Biochemist: The target is sodium channel regulatory subunit beta-3, from salmonid fish. Where does our minibinder sit?

Structural biologist: Across several beta strands and their neighbouring loops. The structures are computed, as is every judgement of whether binding rises, falls or holds; nothing is measured.

Biochemist: The target sequence is MIKQLLSSLLVFVLRVPHCHGGCAEVDSMTEAVAGESFLMVCISCKREEVQAHAKVDWHFRATGEEDYVSIFHYDHPHPNTLHEDFNDRLEWQGTMGSKDVQIGAVFIHNVTFNDTGTYGCTFQRTLFLPLDNEYITVEKEVELPVNDVSSIY

The starting binder is NEEEEEKEKKLEKIIKELKKLYKKNPVYLKFQKLYLIILHLRFYMVSKTEEGKEEKERAKKDFYKYVEENEEEIKKFPEIKELVKEVKEILKQ

This is the structural model for those sequences.
């Protein structure tokens, strides 16, 4: 019985499509300048092979903190700022005309040193396949150092 | 198609040149919106879905609007001006 269950589980796993799995690439700038805007970019590598919907989340971990907090959620066509420290400062600039979001881009406006830390993006993609839906999560991180404008002289 | 794939490759090269500029000098961060517009153009250039084609057309409109609205700032940076010219030539084809 245990061997049959293991064999069934192995066959089941082998028959489920392995998405290696979509990739997310972080393609943001390498630094931010206090008082200016910073563009965070997360790109899905998956193309138009299968009908899909994707939702995008951005998370933030300040320098010196252990945990991420959720700061932004996009569920087409609704952008949502999720954290008080980012109210009125986050602007969705990613894919706008499709539920299958490919570009998860957000501006952070009026950057301060408190914005220094690590940002993570998550694509949660549902693939609509003939027999069953598939759910793919891809996650990437980017560090955001915040600099003084005077340092670029 | 093959023409759109060629355009995509040219846009990818321009994106790489923009990234090199940002690494050299943070002053180029003022062109982050231009970078984002070109990224949309590149990504959706070869799209076959109706939604993706709409994203491409929006990115084209955004590019021309950005260039018009930022003409004076672009003139101050010869490397940016050249990259803008290259994008214009790609979009005219």
């Amino acid at each position: 019985m245990i061997k049959q269950l293991l064999s069934s589980l192995l066959v089941f796993v082998l028959r489920v499509p392995h998405c290696h799995g979509g990739c997310a690439e972080v393609d943001s700038m390498t630094e931010a300048v206090a008082g200016e805007s910073f563009l965070m970019v997360c790109i899905s590598c998956k193309r138009e092979e299968v009908q899909a919907h994707a939702k995008v989340d951005w998370h933030f971990r300040a320098t010196g903190e252990e945990d991420y907090v959720s700061i932004f959620h996009y569920d087409h066509p609704h952008p949502n700022t999720l954290h008080e420290d980012f109210n009125d400062r986050l602007e969705w600039q990613g894919t706008m005309g499709s539920k299958d979001v490919q570009i998860g881009a957000v501006f952070i406006h009026n950057v301060t040193f408190n914005d220094t830390g690590t940002y993570g993006c998550t694509f949660q993609r549902t693939l609509f396949l003939p027999l069953d839906n598939e759910y793919i999560t891809v996650e990437k991180e980017v560090e955001l150092p915040v600099n003084d404008v005077s340092s670029i002289y | 198609n093959e023409e759109e794939e060629e355009k995509e490759k040219k846009l990818e090269k321009i994106i790489k040149e923009l990234k090199k500029l940002y690494k050299k000098n943070p002053v180029y961060l003022k062109f982050q919106k231009l970078y984002l517009i070109i990224l949309h153009l590149r990504f959706y250039m070869v799209s076959k879905t109706e939604e993706g084609k709409e994203e491409k057309e929006r990115a084209k409109k955004d590019f021309y609007k950005y260039v018009e609205e930022n003409e004076e700032e672009i003139k101050k940076f010869p490397e940016i001006k050249e990259l803008v010219k290259e994008v214009k030539e790609i979009l005219k084809q």

Each variant is compared with the parent sequence, the best design so far. With arginine in place of Tyr35 in the binder's second helix and phenylalanine in place of Arg58 in its third, is predicted binding up, down or flat?

Structural biologist: Flat. Tyr35 hydrogen-bonds to the target's Asp27; arginine forms a salt bridge there and reaches the target's Met29. Position 58 only grazes the target either way. Binder Lys33 loses its hydrogen bond to target Gln93, perhaps offsetting any gain. Neither edit stays.

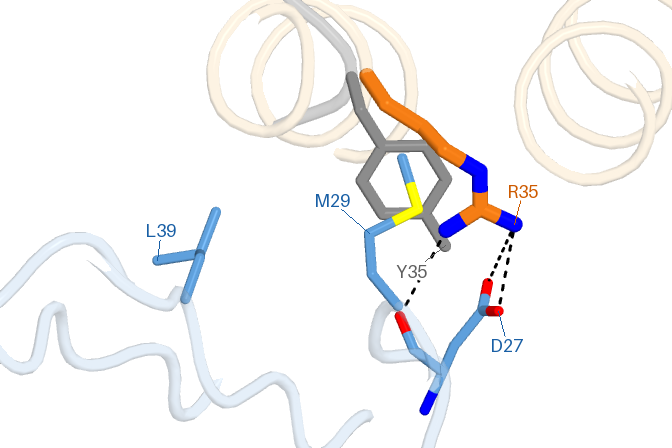
Arginine (orange) in place of Tyr35 (gray), with target Asp27, Met29 and Leu39 (blue). Throughout, dashed lines are the polar contacts of just the one model drawn; the discussion ignores those that don't recur across predictions.

Biochemist: Is modelled binding diminished with phenylalanine in place of Asn25, in a binder loop, and glutamate in place of Leu36, in the second helix?

Structural biologist: Yes, severely, and both are dropped. Asn25 hardly meets the target, whereas Leu36 rests against the target's Leu39 and Gln93. Burying a charge there would probably be costly, but the variant cannot be placed reliably, and neither edit is tested alone.

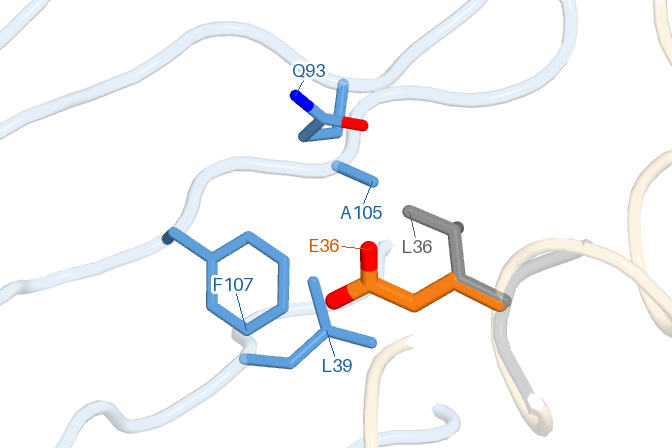
Glutamate in place of Leu36, overlaid on the earlier pose, with target Leu39, Gln93, Ala105 and Phe107.

Biochemist: Is glutamate in place of the binder's loop residue Ser47 a predicted improvement?

Structural biologist: No, a step backward, so serine stays. It hydrogen-bonds to the target's Glu48, and glutamate trades that for a salt bridge with the target's Lys46. Having like charges so close may outweigh the new pairing.

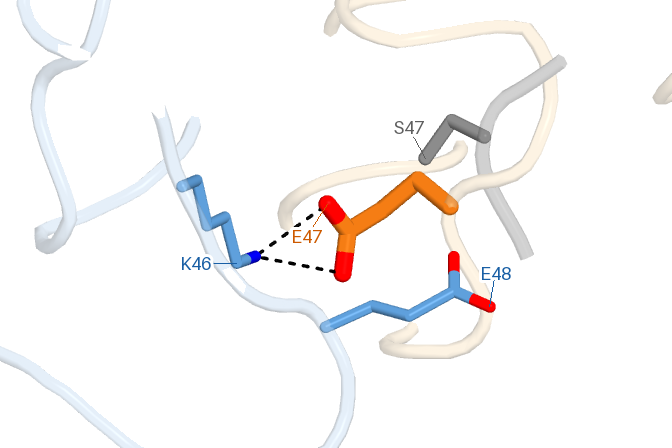
Glutamate in place of Ser47, with target Lys46 and Glu48.

Biochemist: In the binder's second helix, take phenylalanine in place of Leu39 and leucine in place of Tyr44. Which way does computed binding go?

Structural biologist: Down, and neither is kept. Phenylalanine retains leucine's contact with target Ile43 and adds Val26 and Ile103. But Tyr44 hydrogen-bonds to target Thr95 and lies against Ile103, while its replacement makes no lasting contact. That loss plausibly outweighs the extra packing.

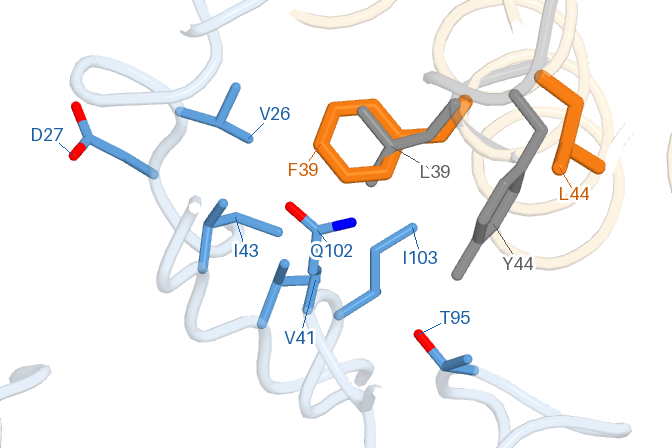
Phenylalanine in place of Leu39 and leucine in place of Tyr44, with target Val26, Ile43, Thr95 and Ile103.

Biochemist: Does predicted binding diminish with phenylalanine in place of Tyr22, in the binder's first helix, and histidine in place of Phe43, in its second?

Structural biologist: No, it is enhanced, and this becomes the parent sequence. Tyr22 has no steady partner, but phenylalanine settles against the target's hydrophobic Met29. Histidine gives up target Ile43 while keeping Gln102 and Ile103, and a polar ring may suit that mixed surface. The edits arrive together, so neither can claim the gain.

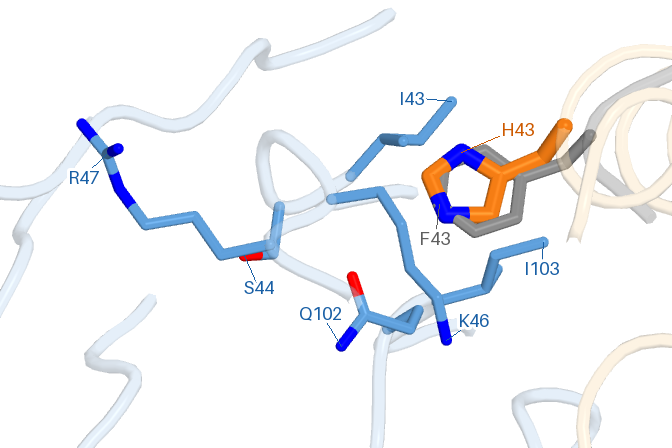
Histidine in place of Phe43, with target Ile43, Gln102 and Ile103.

Biochemist: Do isoleucine in place of the binder's Phe22 and phenylalanine in place of its Tyr44 improve the prediction?

Structural biologist: No, they set it back and are discarded. Isoleucine still touches target Met29. Without its hydroxyl, residue 44 loses target Thr95, and Ile103 too, keeping just Gln102. Binder His40 also loses its hydrogen bond to the target's Gln93 backbone. The hydroxyl may help anchor this region.

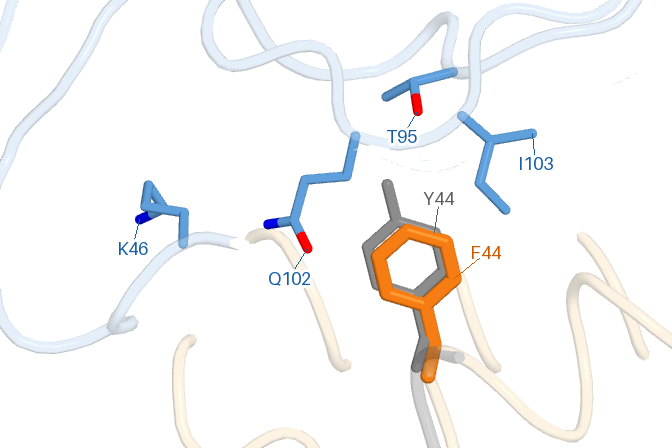
Phenylalanine in place of Tyr44, with target Thr95, Gln102 and Ile103.

Biochemist: With serine in place of Thr49 in the binder's loop, is expected binding up, down or flat?

Structural biologist: Flat, so threonine remains. It leans on the target's Glu48, which the smaller serine only brushes. That packing apparently matters little.

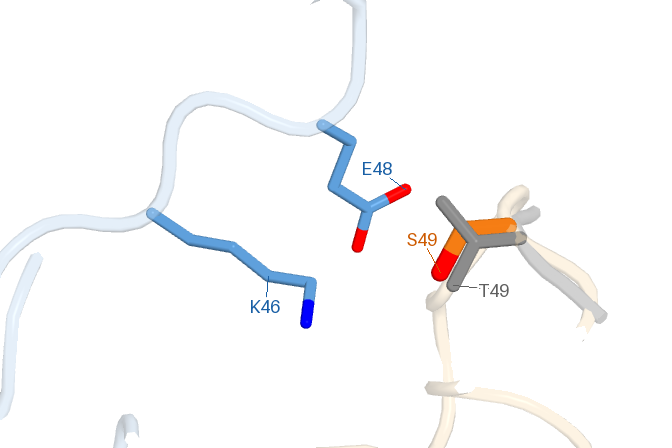
Serine in place of Thr49, with target Lys46 and Glu48.

Biochemist: Is predicted binding diminished by arginine in place of the binder's Phe22 and threonine in place of its His43?

Structural biologist: Yes, and both are rejected. Arginine exchanges packing on target Met29 for a salt bridge to Asp27 and a hydrogen bond to Thr30. Threonine still meets target Gln102 and Ile103. However, binder Gln32 loses its hydrogen bonds to the backbone of target Ser37 and Leu39, which may cost more than the new bonds provide.

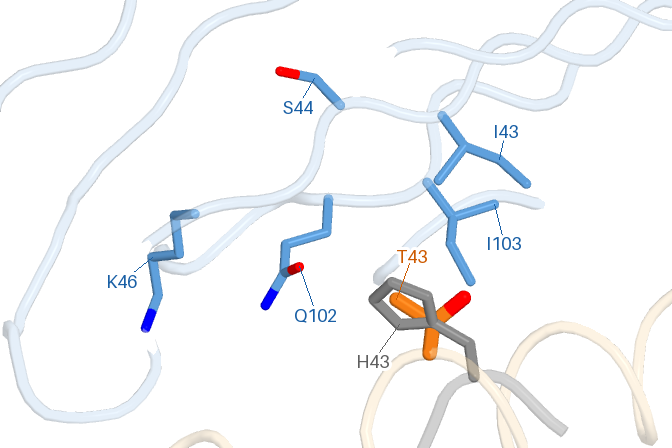
Threonine in place of His43, with target Gln102 and Ile103.

Biochemist: Is isoleucine in place of the binder's Leu36 a computed improvement?

Structural biologist: Yes, and it joins the parent sequence. Both side chains pack against target Leu39 and Ala105, and isoleucine gives up Gln93. Its branching may fit this hydrophobic patch better, but the contacts alone don't explain the gain.

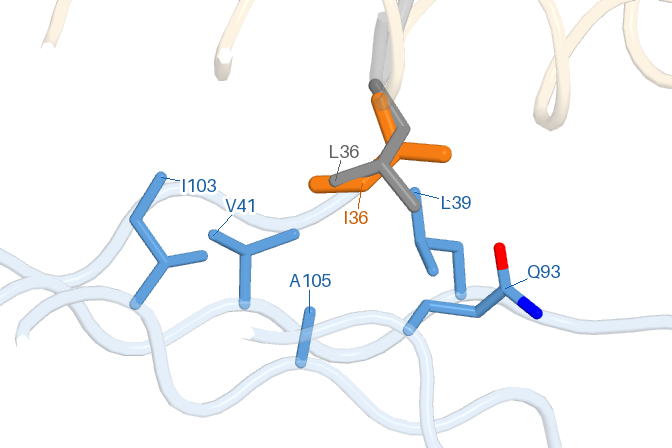
Isoleucine in place of Leu36, with target Leu39, Gln93 and Ala105.

Biochemist: Where does modelled binding go with tyrosine in place of Lys19, in the binder's first helix?

Structural biologist: It stays flat, and lysine is retained. Its salt bridge with target Asp27 gives way to a hydrogen bond with the target's Ser28 backbone and packing on Ser28 and Met29, seemingly an even trade.

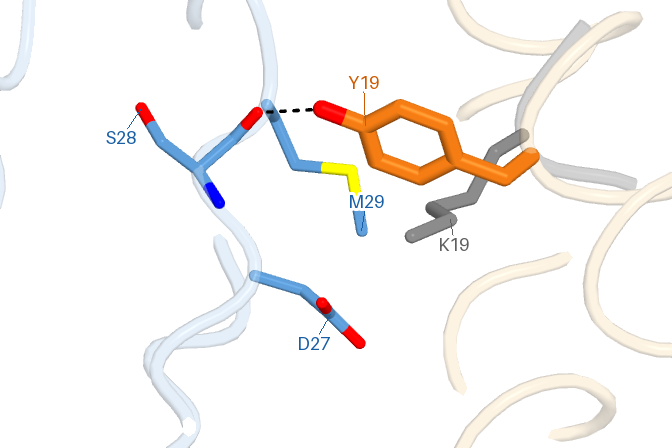
Tyrosine in place of Lys19, with target Asp27, Ser28 and Met29.

Biochemist: Is expected binding diminished with isoleucine in place of Gln32, in the binder's second helix, and methionine in place of Glu51, in its third?

Structural biologist: Yes, sharply, so neither survives. Methionine touches target Ser98 as glutamate does. Isoleucine preserves packing on target Met29, Leu39 and Phe107, but cannot replace glutamine's hydrogen bonds to the Ser37 and Leu39 backbone. An exposed strand edge favors polar partners, making this the likelier cause, though binder Lys33 and Lys48 lose hydrogen bonds too.

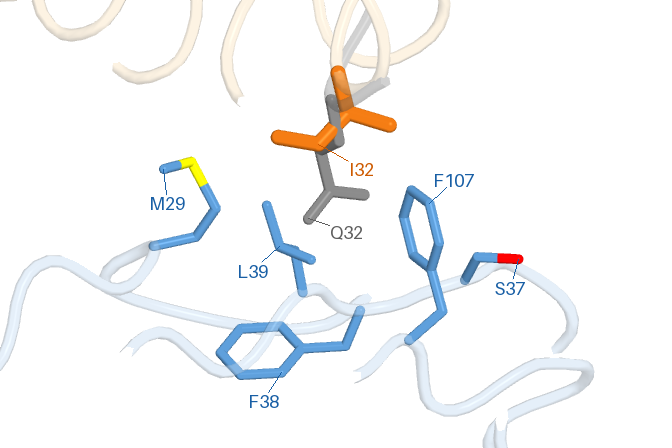
Isoleucine in place of Gln32, with target Met29, Ser37, Leu39 and Phe107.

Biochemist: Are phenylalanine in place of the binder's Lys19 and aspartate in place of its third-helix Glu55 a predicted improvement?

Structural biologist: No, they're on par and not adopted. Phenylalanine swaps the salt bridge for packing on target Asp27, Ser28 and Met29. The shorter aspartate loses target Thr95 but still hydrogen-bonds to the Gly97 backbone, perhaps the contact that matters more.

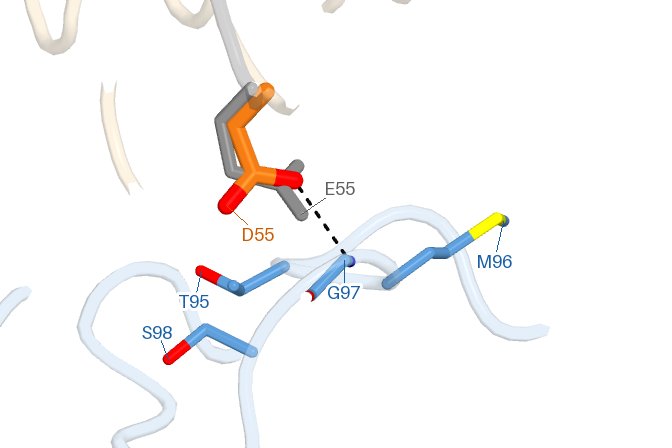
Aspartate in place of Glu55, with target Thr95 and Gly97.

Biochemist: With alanine in place of the binder's His43, is computed binding up, down or flat?

Structural biologist: Down, so histidine stays. In the current parent sequence it hydrogen-bonds to target Gln102 and packs on Gln102 and Ile103; alanine merely touches Gln102. The binder shifts, and its Gln32 lets go of the target's backbone. The ring probably helps seat the helix.

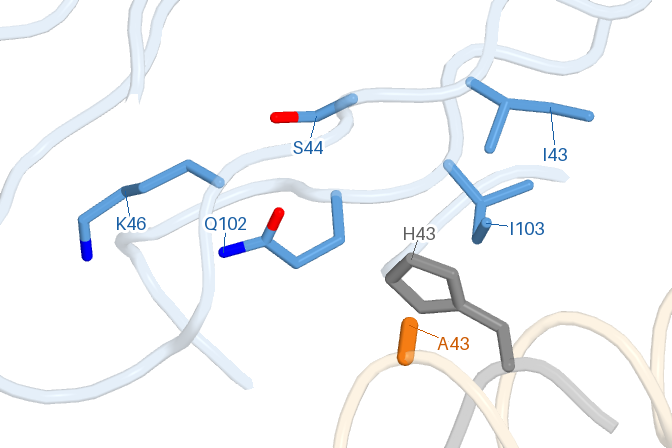
Alanine in place of His43, with target Gln102 and Ile103.

Biochemist: Does asparagine in place of Pro26, near the start of the binder's second helix, diminish predicted binding?

Structural biologist: No, it is undiminished, though no better, so proline remains. Proline skims target Glu31 and Val33, while asparagine rests on Glu31. This rim position seems to contribute little.

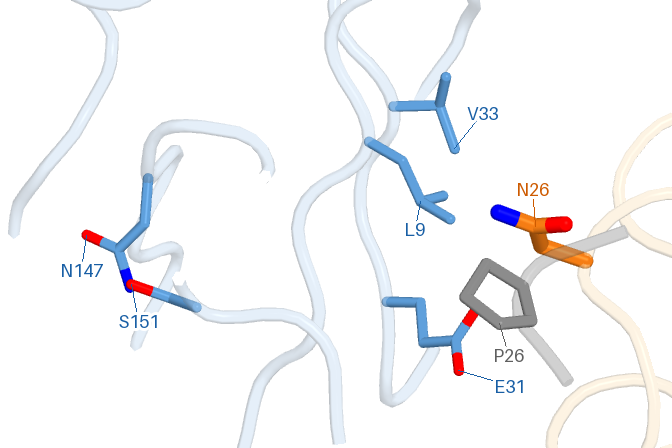
Asparagine in place of Pro26, with target Glu31 and Val33.

Biochemist: Do leucine in place of the binder's Phe22 and methionine in place of its Leu39 improve modelled binding?

Structural biologist: No, it's on par, and the parent sequence stands. Leucine keeps the contact with target Met29, while methionine keeps target Ile43 and adds Val41. Both preserve hydrophobic character, which may be why they are tolerated.

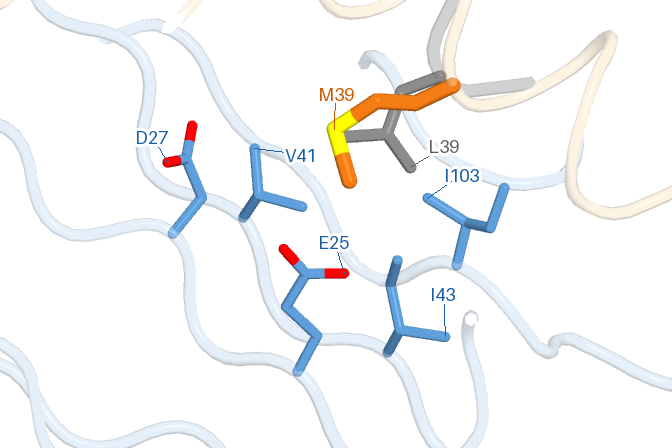
Methionine in place of Leu39, with target Val41 and Ile43.

Biochemist: Which design is best overall?

Structural biologist: The one carrying Phe22, Ile36 and His43. It is predicted to bind far better than the starting binder, with a confidently modelled interface. Its sequence is NEEEEEKEKKLEKIIKELKKLFKKNPVYLKFQKLYIIILHLRHYMVSKTEEGKEEKERAKKDFYKYVEENEEEIKKFPEIKELVKEVKEILKQ

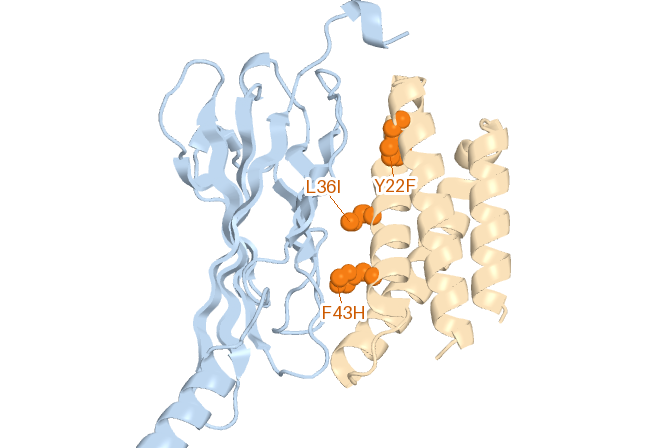
The final complex, with the target pale blue, the binder pale orange and the side chains that differ from the start as orange spheres.

Biochemist: What does this target want from a binder?

Structural biologist: The predictions favor a helix combining hydrophobic packing with well-placed hydrogen bonds. On the hydrophobic side, binder Ile36 covers target Leu39 and Ala105, binder Leu39 meets target Ile43, and binder Phe22 meets target Met29; leucine at 22 with methionine at 39 also serves.

On the polar side, binder Gln32 holds the target's strand edge, His40 its Gln93 backbone, His43 its Gln102, Tyr44 its Thr95 and Ser47 its Glu48. Binder positions 19, 26 and 49 look more forgiving.

The predictions argue against glutamate at binder position 47 and alanine at 43. Less certainly, since those edits come in pairs, they disfavor a charge at 36 and purely hydrophobic side chains at 32 or 44. A new salt bridge does not by itself promise better predicted binding.